The starting design was a 125-residue nanobody (VHH) modelled against ribosome-binding factor A from the Parcubacteria group. It lay across a helical surface and an adjoining loop of the target, making nearly all its contacts through CDR3.

Target sequence: MNDSRRQNKVAEAIAHQAGEFLVRYVRGGGALITVTHADIAPDLKQVTIFVSVLPKTLEEKTLKALKRLRTDFHDYLKAKTVLRNVPTVDFAIDLGEHNRQRIDELTRKDITRGDSYTRKP

Starting nanobody: DVQLVESGGGLVQPGGSLRLSCAASGRTSSSYITGWFRQAPGKAREFVVAIRTDGDTADAVSLEGRFTISRDNAKNTVYLQINSLRPEDTAVYYCASVPESESVIALLPRAWDYWGQGTLVTVSS

Structure prediction before any mutation:
């Protein structure tokens, strides 16, 4: 039995559903919001949805608004998935994506075609 | 702290138009996003349209642009103009507000802090 593979597949499915949820129920008001990944606890009882927000100045306000939607997203997951026990949901800013975007900006001038946006999990 | 009162509902014929009003009162130390939801008999409350203080708007795609929101800041009133009315527009229409400190407009009722009592719009021949 491979628990980490199951956790990864569940997390990927939840992240996909989070993206669909935000497209359907959230209007950005000048913020570009992208779901980057989800981390699910080993016991599958808690999940954190990570997002990137541009511009950075809207991160705090946007995260606050998303946290108000935790119950609605939990209900959305109940309707859209076959999970018997839908994990408790939270939202967080993807600090790894934040650092990667910074690095890409700094290296873009020095590497004409090699500064691909590829993000490691 | 903020009270919202809707008005302007009534009985109209298909193809007609109606303007609803949402008057806000009470003390507020911040700007509010104001929006309209509606609830048809036997259905869940659904988002119609919202407006920010700066005039930026968000509307439900399924309503095909028949609903126009506007704001009169001098009167603390938000209007909903409903054109080309159809029988499926029959519903109680609710005004709602939430502090504009939020960067996003959420299309879900739980995200809104203040609600009016509703005004009934009936569309029938």
């Amino acid at each position: 039995m491979n628990d980490s593979r199951r956790q990864n597949k569940v997390a990927e499915a939840i992240a996909h559903q989070a993206g669909e949820f935000l497209v359907r129920y959230v209007r950005g008001g000048g913020a570009l919001i992208t779901v980057t990944h989800a981390d699910i606890a080993p016991d599958l009882k808690q999940v954190t949805i990570f997002v990137s927000v541009l511009p950075k100045t809207l991160e705090e306000k946007t995260l606050k608004a998303l946290k108000r939607l935790r119950t609605d997203f939990h209900d959305y997951l109940k309707a859209k998935t076959v999970l018997r026990n839908v994990p408790t949901v939270d939202f967080a800013i993807d600090l790894g994506e934040h650092n990667r975007q910074r690095i890409d900006e700094l290296t873009r001038k020095d590497i004409t075609r090699g500064d691909s946006y590829t993000r490691k999990p | 702290d903020v009270q919202l009162v809707e008005s302007g509902g009534g009985l109209v014929q298909p193809g007609g138009s109606l303007r609803l009003s949402c008057a806000a009162s009470g003390r507020t130390s911040s700007s509010y996003i104001t929006g309209w939801f509606r609830q048809a008999p036997g259905k869940a409350r659904e988002f119609v349209v919202a407006i920010r203080t700066d005039g930026d708007t968000a509307d439900a795609v399924s309503l095909e642009g028949r609903f126009t929101i506007s704001r009169d800041n001098a009167k603390n009133t938000v209007y909903l103009q409903i054109n080309s009315l159809r029988p499926e527009d029959t519903a109680v229409y609710y005004c709602a507000s939430v502090p504009e400190s939020e960067s996003v407009i959420a299309l879900l009722p739980r995200a809104w802090d203040y609600w009016g009592q509703g005004t009934l719009v009936t569309v029938s021949s």

Nothing here was measured: the structures and the effects on binding were all computed. Residues are numbered sequentially along each chain, not by an antibody scheme.

The nanobody's Ile105 and Leu107 formed backbone-to-backbone hydrogen bonds with target Arg27 and Tyr25, respectively. Around them, Val104 rested on target Val26 and Gly28, Ala106 on target Leu69, and Leu108 among target Phe21, Tyr25, Leu69 and Asp72.

Polar contacts flanked this nonpolar stretch. Target Arg68 formed salt bridges with binder Glu102 and Asp113 and a hydrogen bond with the backbone of Ala111. Binder Arg110 paired with target Asp72, and Ser103 hydrogen-bonded to target Thr62. From CDR2, Ala58 leaned on target Arg27.

Round 1 made Ser101Thr in CDR3, and the computed result was essentially unaltered binding. Serine and threonine both only grazed target Lys61, so the extra methyl group apparently had little to act on. The change was not kept.

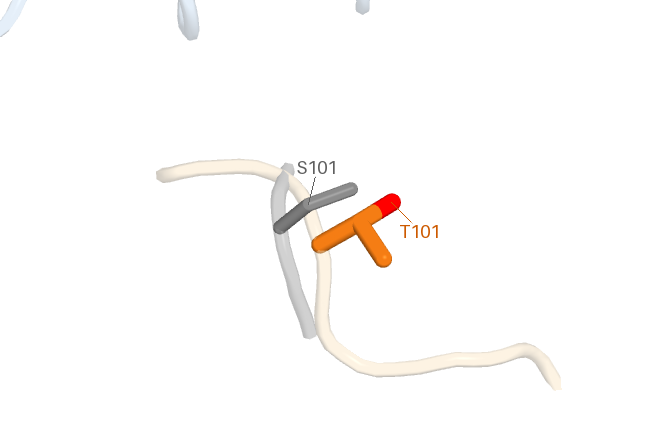
The Ser101Thr site, with no target residue near enough to draw; close-ups show the old side chain in gray, the new one in orange and any target residues in blue. Only one of the repeated predictions is pictured each time, with dashes for its possible hydrogen bonds; only those that persist from model to model count as bonds in the text.

Carrying Leu108His in round 2, the nanobody was predicted to bind far more weakly than the starting design. Leucine had filled the largely hydrophobic patch formed by target Phe21, Tyr25 and Leu69, beside Asp72. The variant could not be placed reliably, so its contacts were unknown, but a polar imidazole was probably a poor partner for that surface. Leucine stayed.

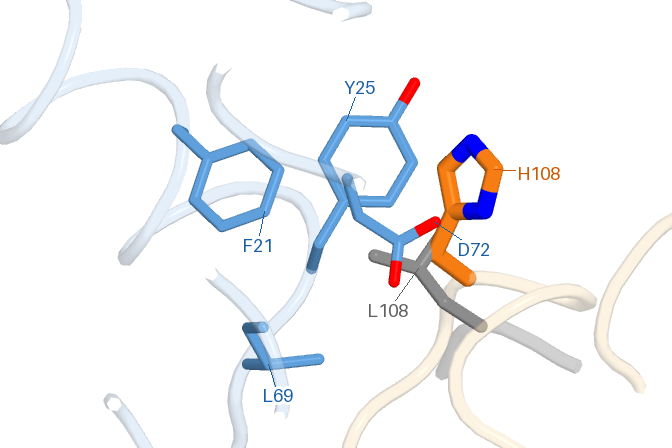
Leu108His with target Phe21, Tyr25, Leu69 and Asp72.

In round 3, predicted binding with Leu108Ile/Ala111Leu worsened sharply, and the pair was dropped. Isoleucine touched the same target residues as leucine. Position 111 traded its backbone hydrogen bond to target Arg68 for packing on Leu69, while binder Asp113 lost its salt bridge to target Arg68 and binder Arg110 left target Thr71. The bulkier residue at 111 may have displaced this end of CDR3, although isoleucine's different branching could also have mattered.

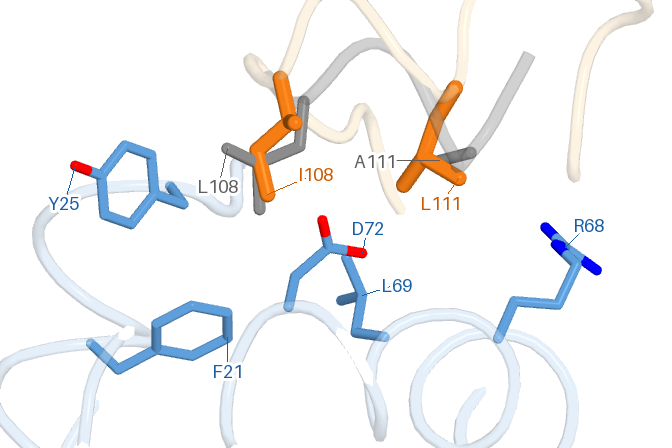
Leu108Ile/Ala111Leu with target Phe21, Tyr25, Arg68, Leu69 and Asp72.

For Val98Thr/Ile105Ala, both in CDR3, round 4 computed much weaker binding, and neither was retained. Val98 had only brushed target Arg68, whereas Ile105 had paired its backbone with target Arg27. No dependable arrangement emerged for the variant. Alanine can make the same bond, but beta-branched residues favor an extended backbone, so losing isoleucine may have loosened the pairing. This round alone could not separate the two changes.

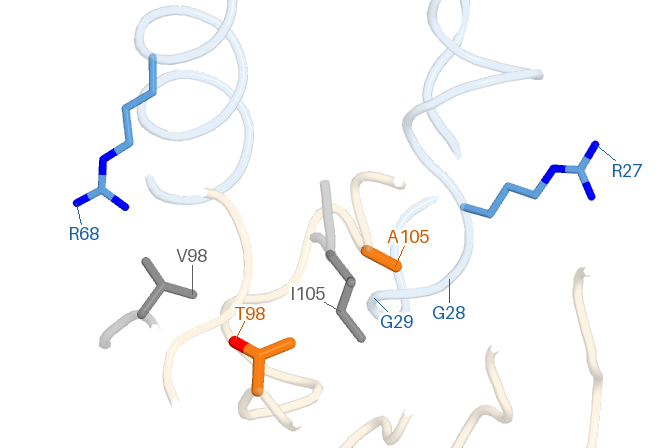
Val98Thr/Ile105Ala with target Arg27, Gly28, Gly29 and Arg68.

With Trp112Tyr in round 5, the nanobody was predicted to bind better, and it became the best design so far. The CDR3 tryptophan had made marginal contact with target Arg68, and the smaller tyrosine had no consistent partner on the target. The contacts did not explain the gain.

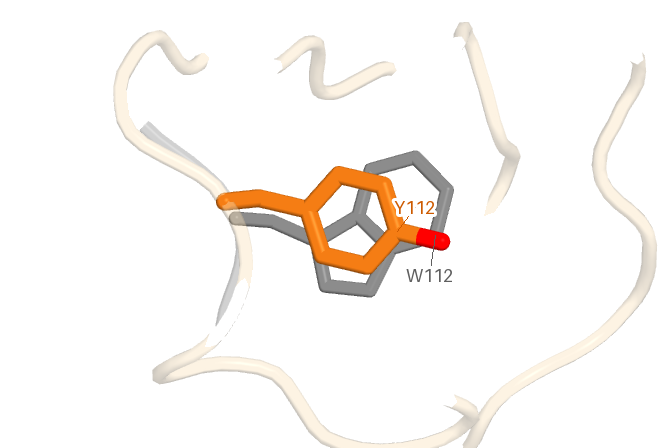
The Trp112Tyr site, with no target residue close enough to appear.

Modelled binding with Arg110Thr worsened in round 6, so arginine remained. In the best design so far, it had lain against target Thr71 and Asp72 and formed salt bridges with Asp72 and Asp75. Threonine still touched Asp72 and hydrogen-bonded to it, but a short, neutral side chain presumably made up only part of what this acidic stretch of helix had gained from arginine.

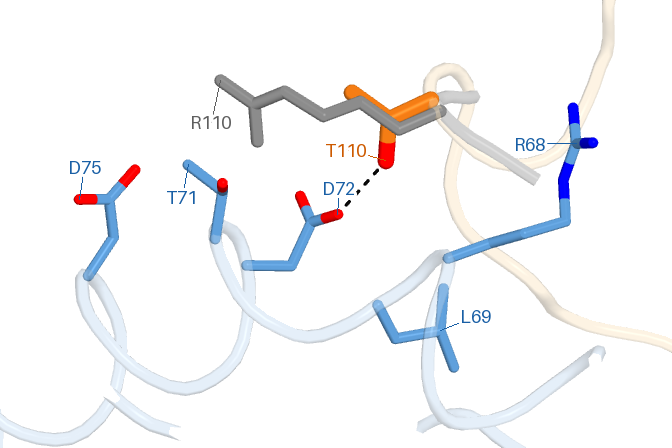
Arg110Thr with target Arg68, Leu69, Thr71, Asp72 and Asp75.

Round 7 combined Arg52Asn/Arg110Lys, for which the computed binding was far weaker. Position 52, in CDR2, skimmed target Gly29 before and after. Lys110 kept a salt bridge to target Asp75 but gave up Thr71 and Asp72. Elsewhere, binder Ser103 lost its bond to target Thr62 and Leu108 lost target Leu69, while Val104 picked up target Ala65. This suggested that CDR3 had shifted, though neither change could be blamed alone. Both were discarded.

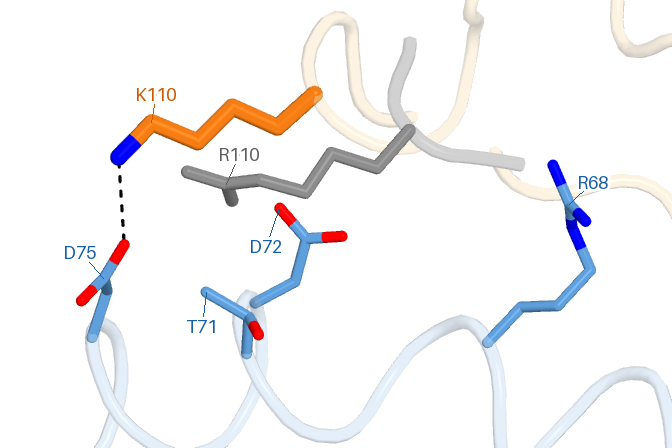
Arg110Lys with target Arg68, Thr71, Asp72 and Asp75.

Carrying Glu102Gly in round 8, the nanobody was expected to bind about as well as the best design so far. By then the glutamate lay along target Lys64, Ala65 and Arg68 without its original salt bridge, and glycine managed only a glancing contact with target Lys61. That packing seemed to be worth little overall. With nothing gained, glutamate stayed.

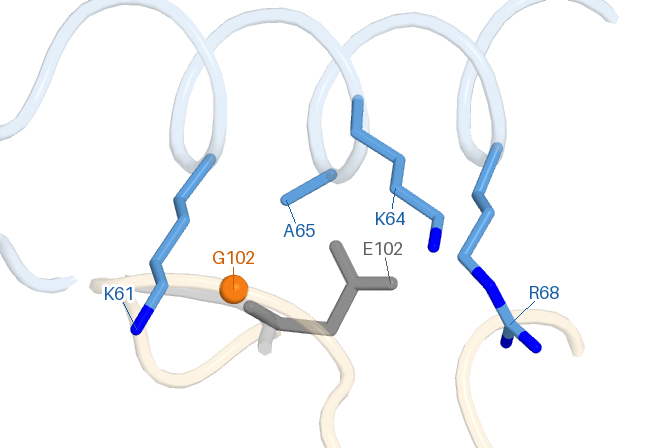
Glu102Gly with target Lys61, Lys64, Ala65 and Arg68.

In round 9, predicted binding with Ser103Ala/Ala111Gly improved, and both changes joined Tyr112 in the best design so far. Ser103 had rested on target Leu58 and Lys61 and hydrogen-bonded to Thr62, whereas alanine hardly reached Lys61. Position 111 remained in light contact with target Arg68 and Leu69. Binder Glu102 also lost target Ala65, and Arg110 its bridge to target Asp75. These losses did not account for the improvement. Smaller residues may have let the loop settle with less strain, but neither change was tested alone.

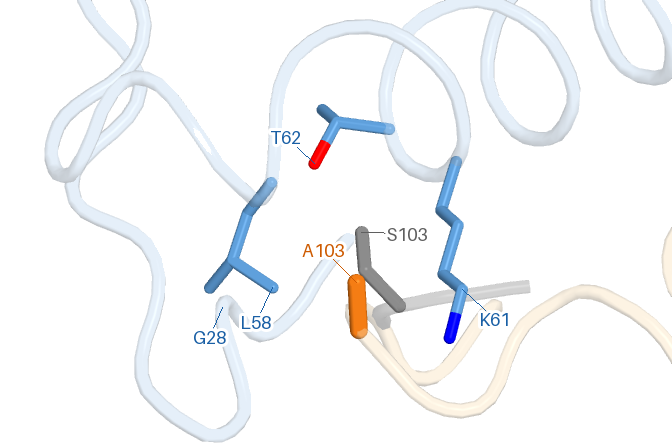
Ser103Ala with target Gly28, Leu58, Lys61 and Thr62.

The computed effect of Leu107Val, in round 10, was much weaker binding, and leucine was retained. Valine preserved both the backbone bond to target Tyr25 and the packing on Tyr25 and Arg27. However, binder Arg52 now sat near target Lys61, bringing two positive charges together. That repulsion, or a poorer fit of the shorter side chain, may have contributed. Touching the same residues did not guarantee an equally good interface.

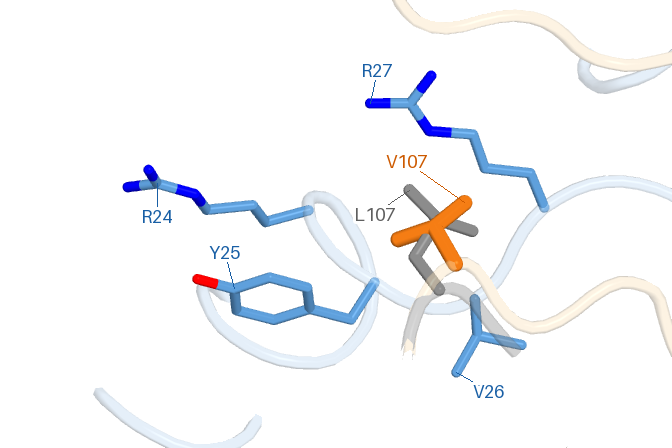
Leu107Val with target Arg24, Tyr25, Val26 and Arg27.

Bearing Val98Thr alone in round 11, the nanobody roughly matched the best design so far in predicted binding, and the change was not adopted. Threonine turned a faint contact with target Arg68 into a hydrogen bond, and the backbone of binder Arg110 gained one to the same residue. Such bonds may merely have replaced bonds to water. The result pointed to Ile105Ala as the likelier cause of the loss in round 4, although the surrounding sequence had since changed.

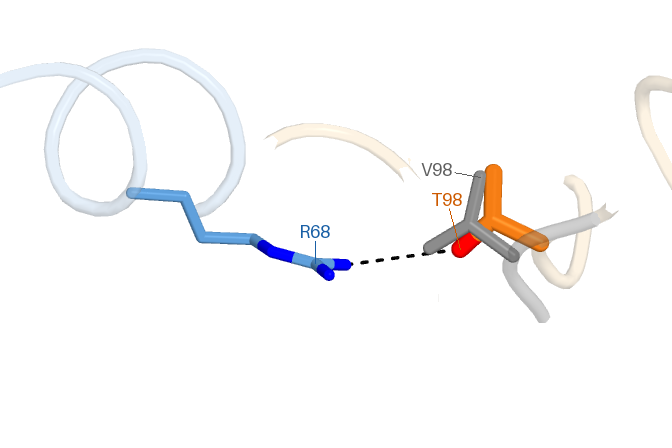
Val98Thr with target Arg68.

Modelled binding with Arg52Ser/Leu108Gly worsened greatly in round 12, and the pair was rejected. Arg52 had been lying against target Gly29 and hydrogen-bonding to its backbone, while Leu108 occupied the hydrophobic patch. The variant's position on the target was uncertain. Stripping away the leucine side chain was a plausible cause, in line with round 2, but losing the arginine could have added to it.

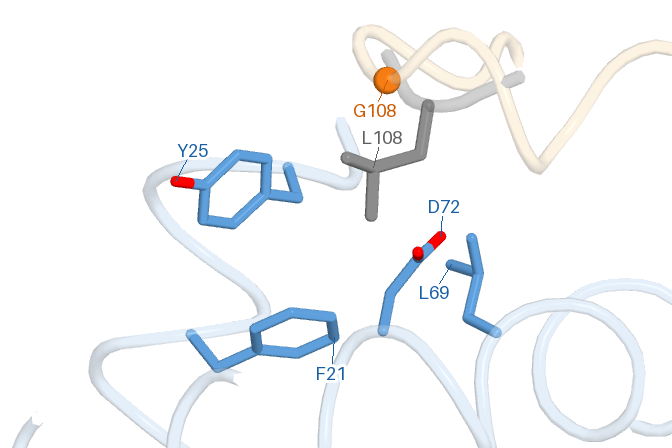
Leu108Gly with target Phe21, Tyr25, Leu69 and Asp72.

Round 13 introduced Ser101Arg, and the calculation gave far weaker binding. Serine had made no lasting contact with the target, and the variant yielded no trustworthy complex. Since threonine had been tolerated here, the likely trouble was a long, positive side chain near target Lys61, Lys64 and Arg68. Serine was kept.

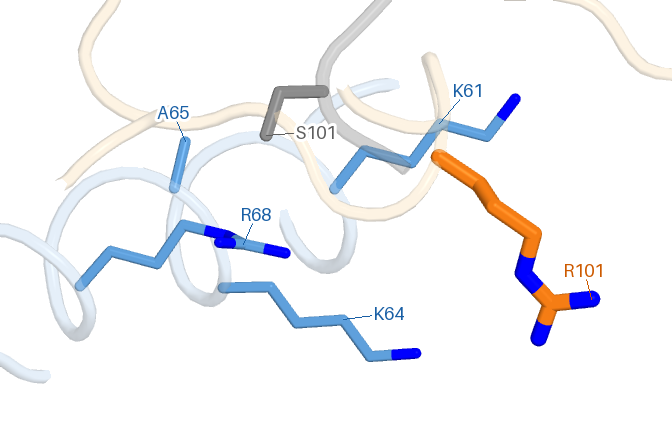
Ser101Arg laid onto the earlier design's pose, with target Lys61, Lys64, Ala65 and Arg68.

Carrying Arg110Lys alone in round 14, the nanobody was severely impaired in predicted binding, and the change was dropped. Arginine had packed against target Thr71 and Asp72 and formed a salt bridge with the latter; the lysine variant could not be positioned with any certainty. Positive charge was evidently insufficient. Engaging Asp72 may have mattered more, since neutral threonine had kept that contact at a smaller cost, while lysine had lost it in round 7.

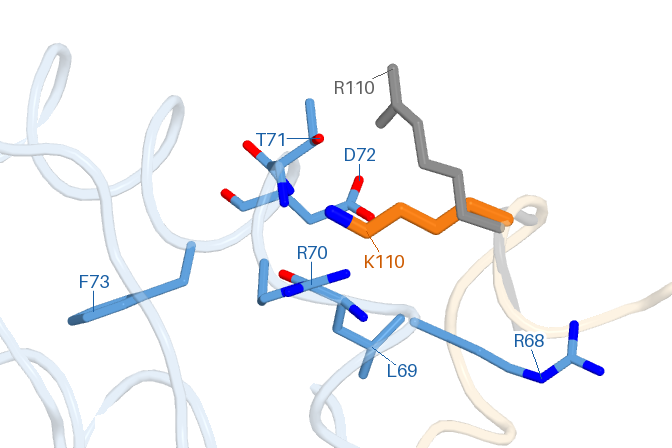
Arg110Lys laid onto the earlier design's pose, with target Arg68, Leu69, Arg70, Thr71, Asp72 and Phe73.

In round 15, predicted binding with Pro99Gly improved, and the change was kept. Neither residue, near the start of CDR3, held a stable contact with the target, so the interface offered no direct explanation. Removing proline's backbone constraint may have helped the loop take up its bound shape.

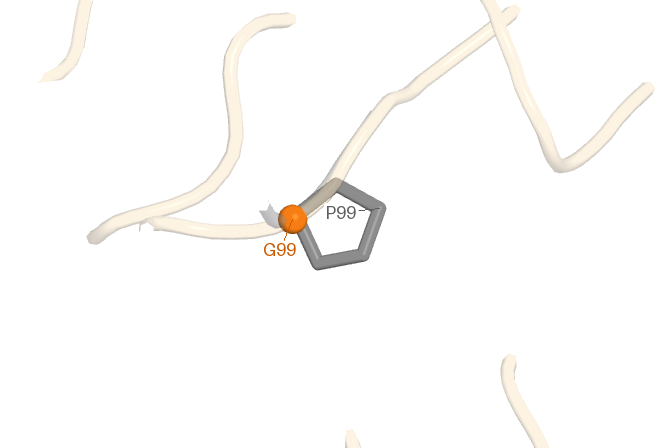
The Pro99Gly site, with no target residue near enough to show.

The best design overall carried Pro99Gly/Ser103Ala/Ala111Gly/Trp112Tyr. It was predicted to bind far better than the starting nanobody, and its interface was modelled with confidence.

Final nanobody: DVQLVESGGGLVQPGGSLRLSCAASGRTSSSYITGWFRQAPGKAREFVVAIRTDGDTADAVSLEGRFTISRDNAKNTVYLQINSLRPEDTAVYYCASVGESEAVIALLPRGYDYWGQGTLVTVSS

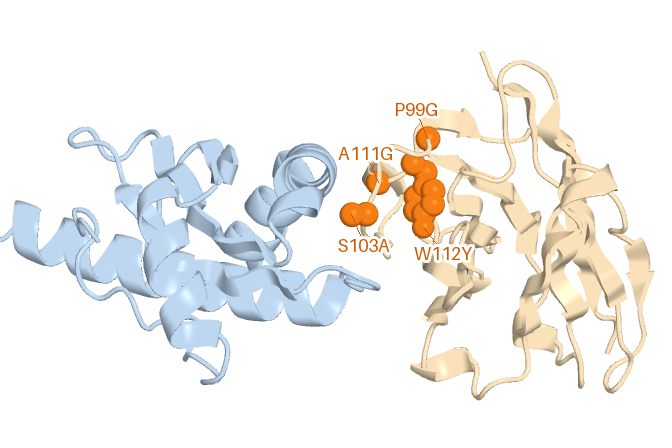
The whole final complex, with the target in pale blue, the nanobody in pale orange and the side chains that differ from the start as orange spheres.

Against this target, the predictions favored an intact stretch from binder Val104 to Leu108, pairing its backbone with target Tyr25 and Arg27 and covering the neighboring nonpolar surface. They preferred leucine at 108 against target Phe21, Tyr25 and Leu69, leucine over valine at 107, and probably isoleucine at 105. Position 110 called specifically for arginine, facing target Thr71 and Asp72. Binder Asp113 paired with target Arg68, and Arg52 and Ala58 touched the target's loop, though none of these three was tested individually.

The predicted gains came from smaller residues flanking that core: glycine at 99, tyrosine at 112, and alanine at 103 together with glycine at 111. The predictions argued against polar or shortened replacements for the core leucines, lysine or threonine at 110, a long positive side chain at 101 and, less certainly, added bulk at 111.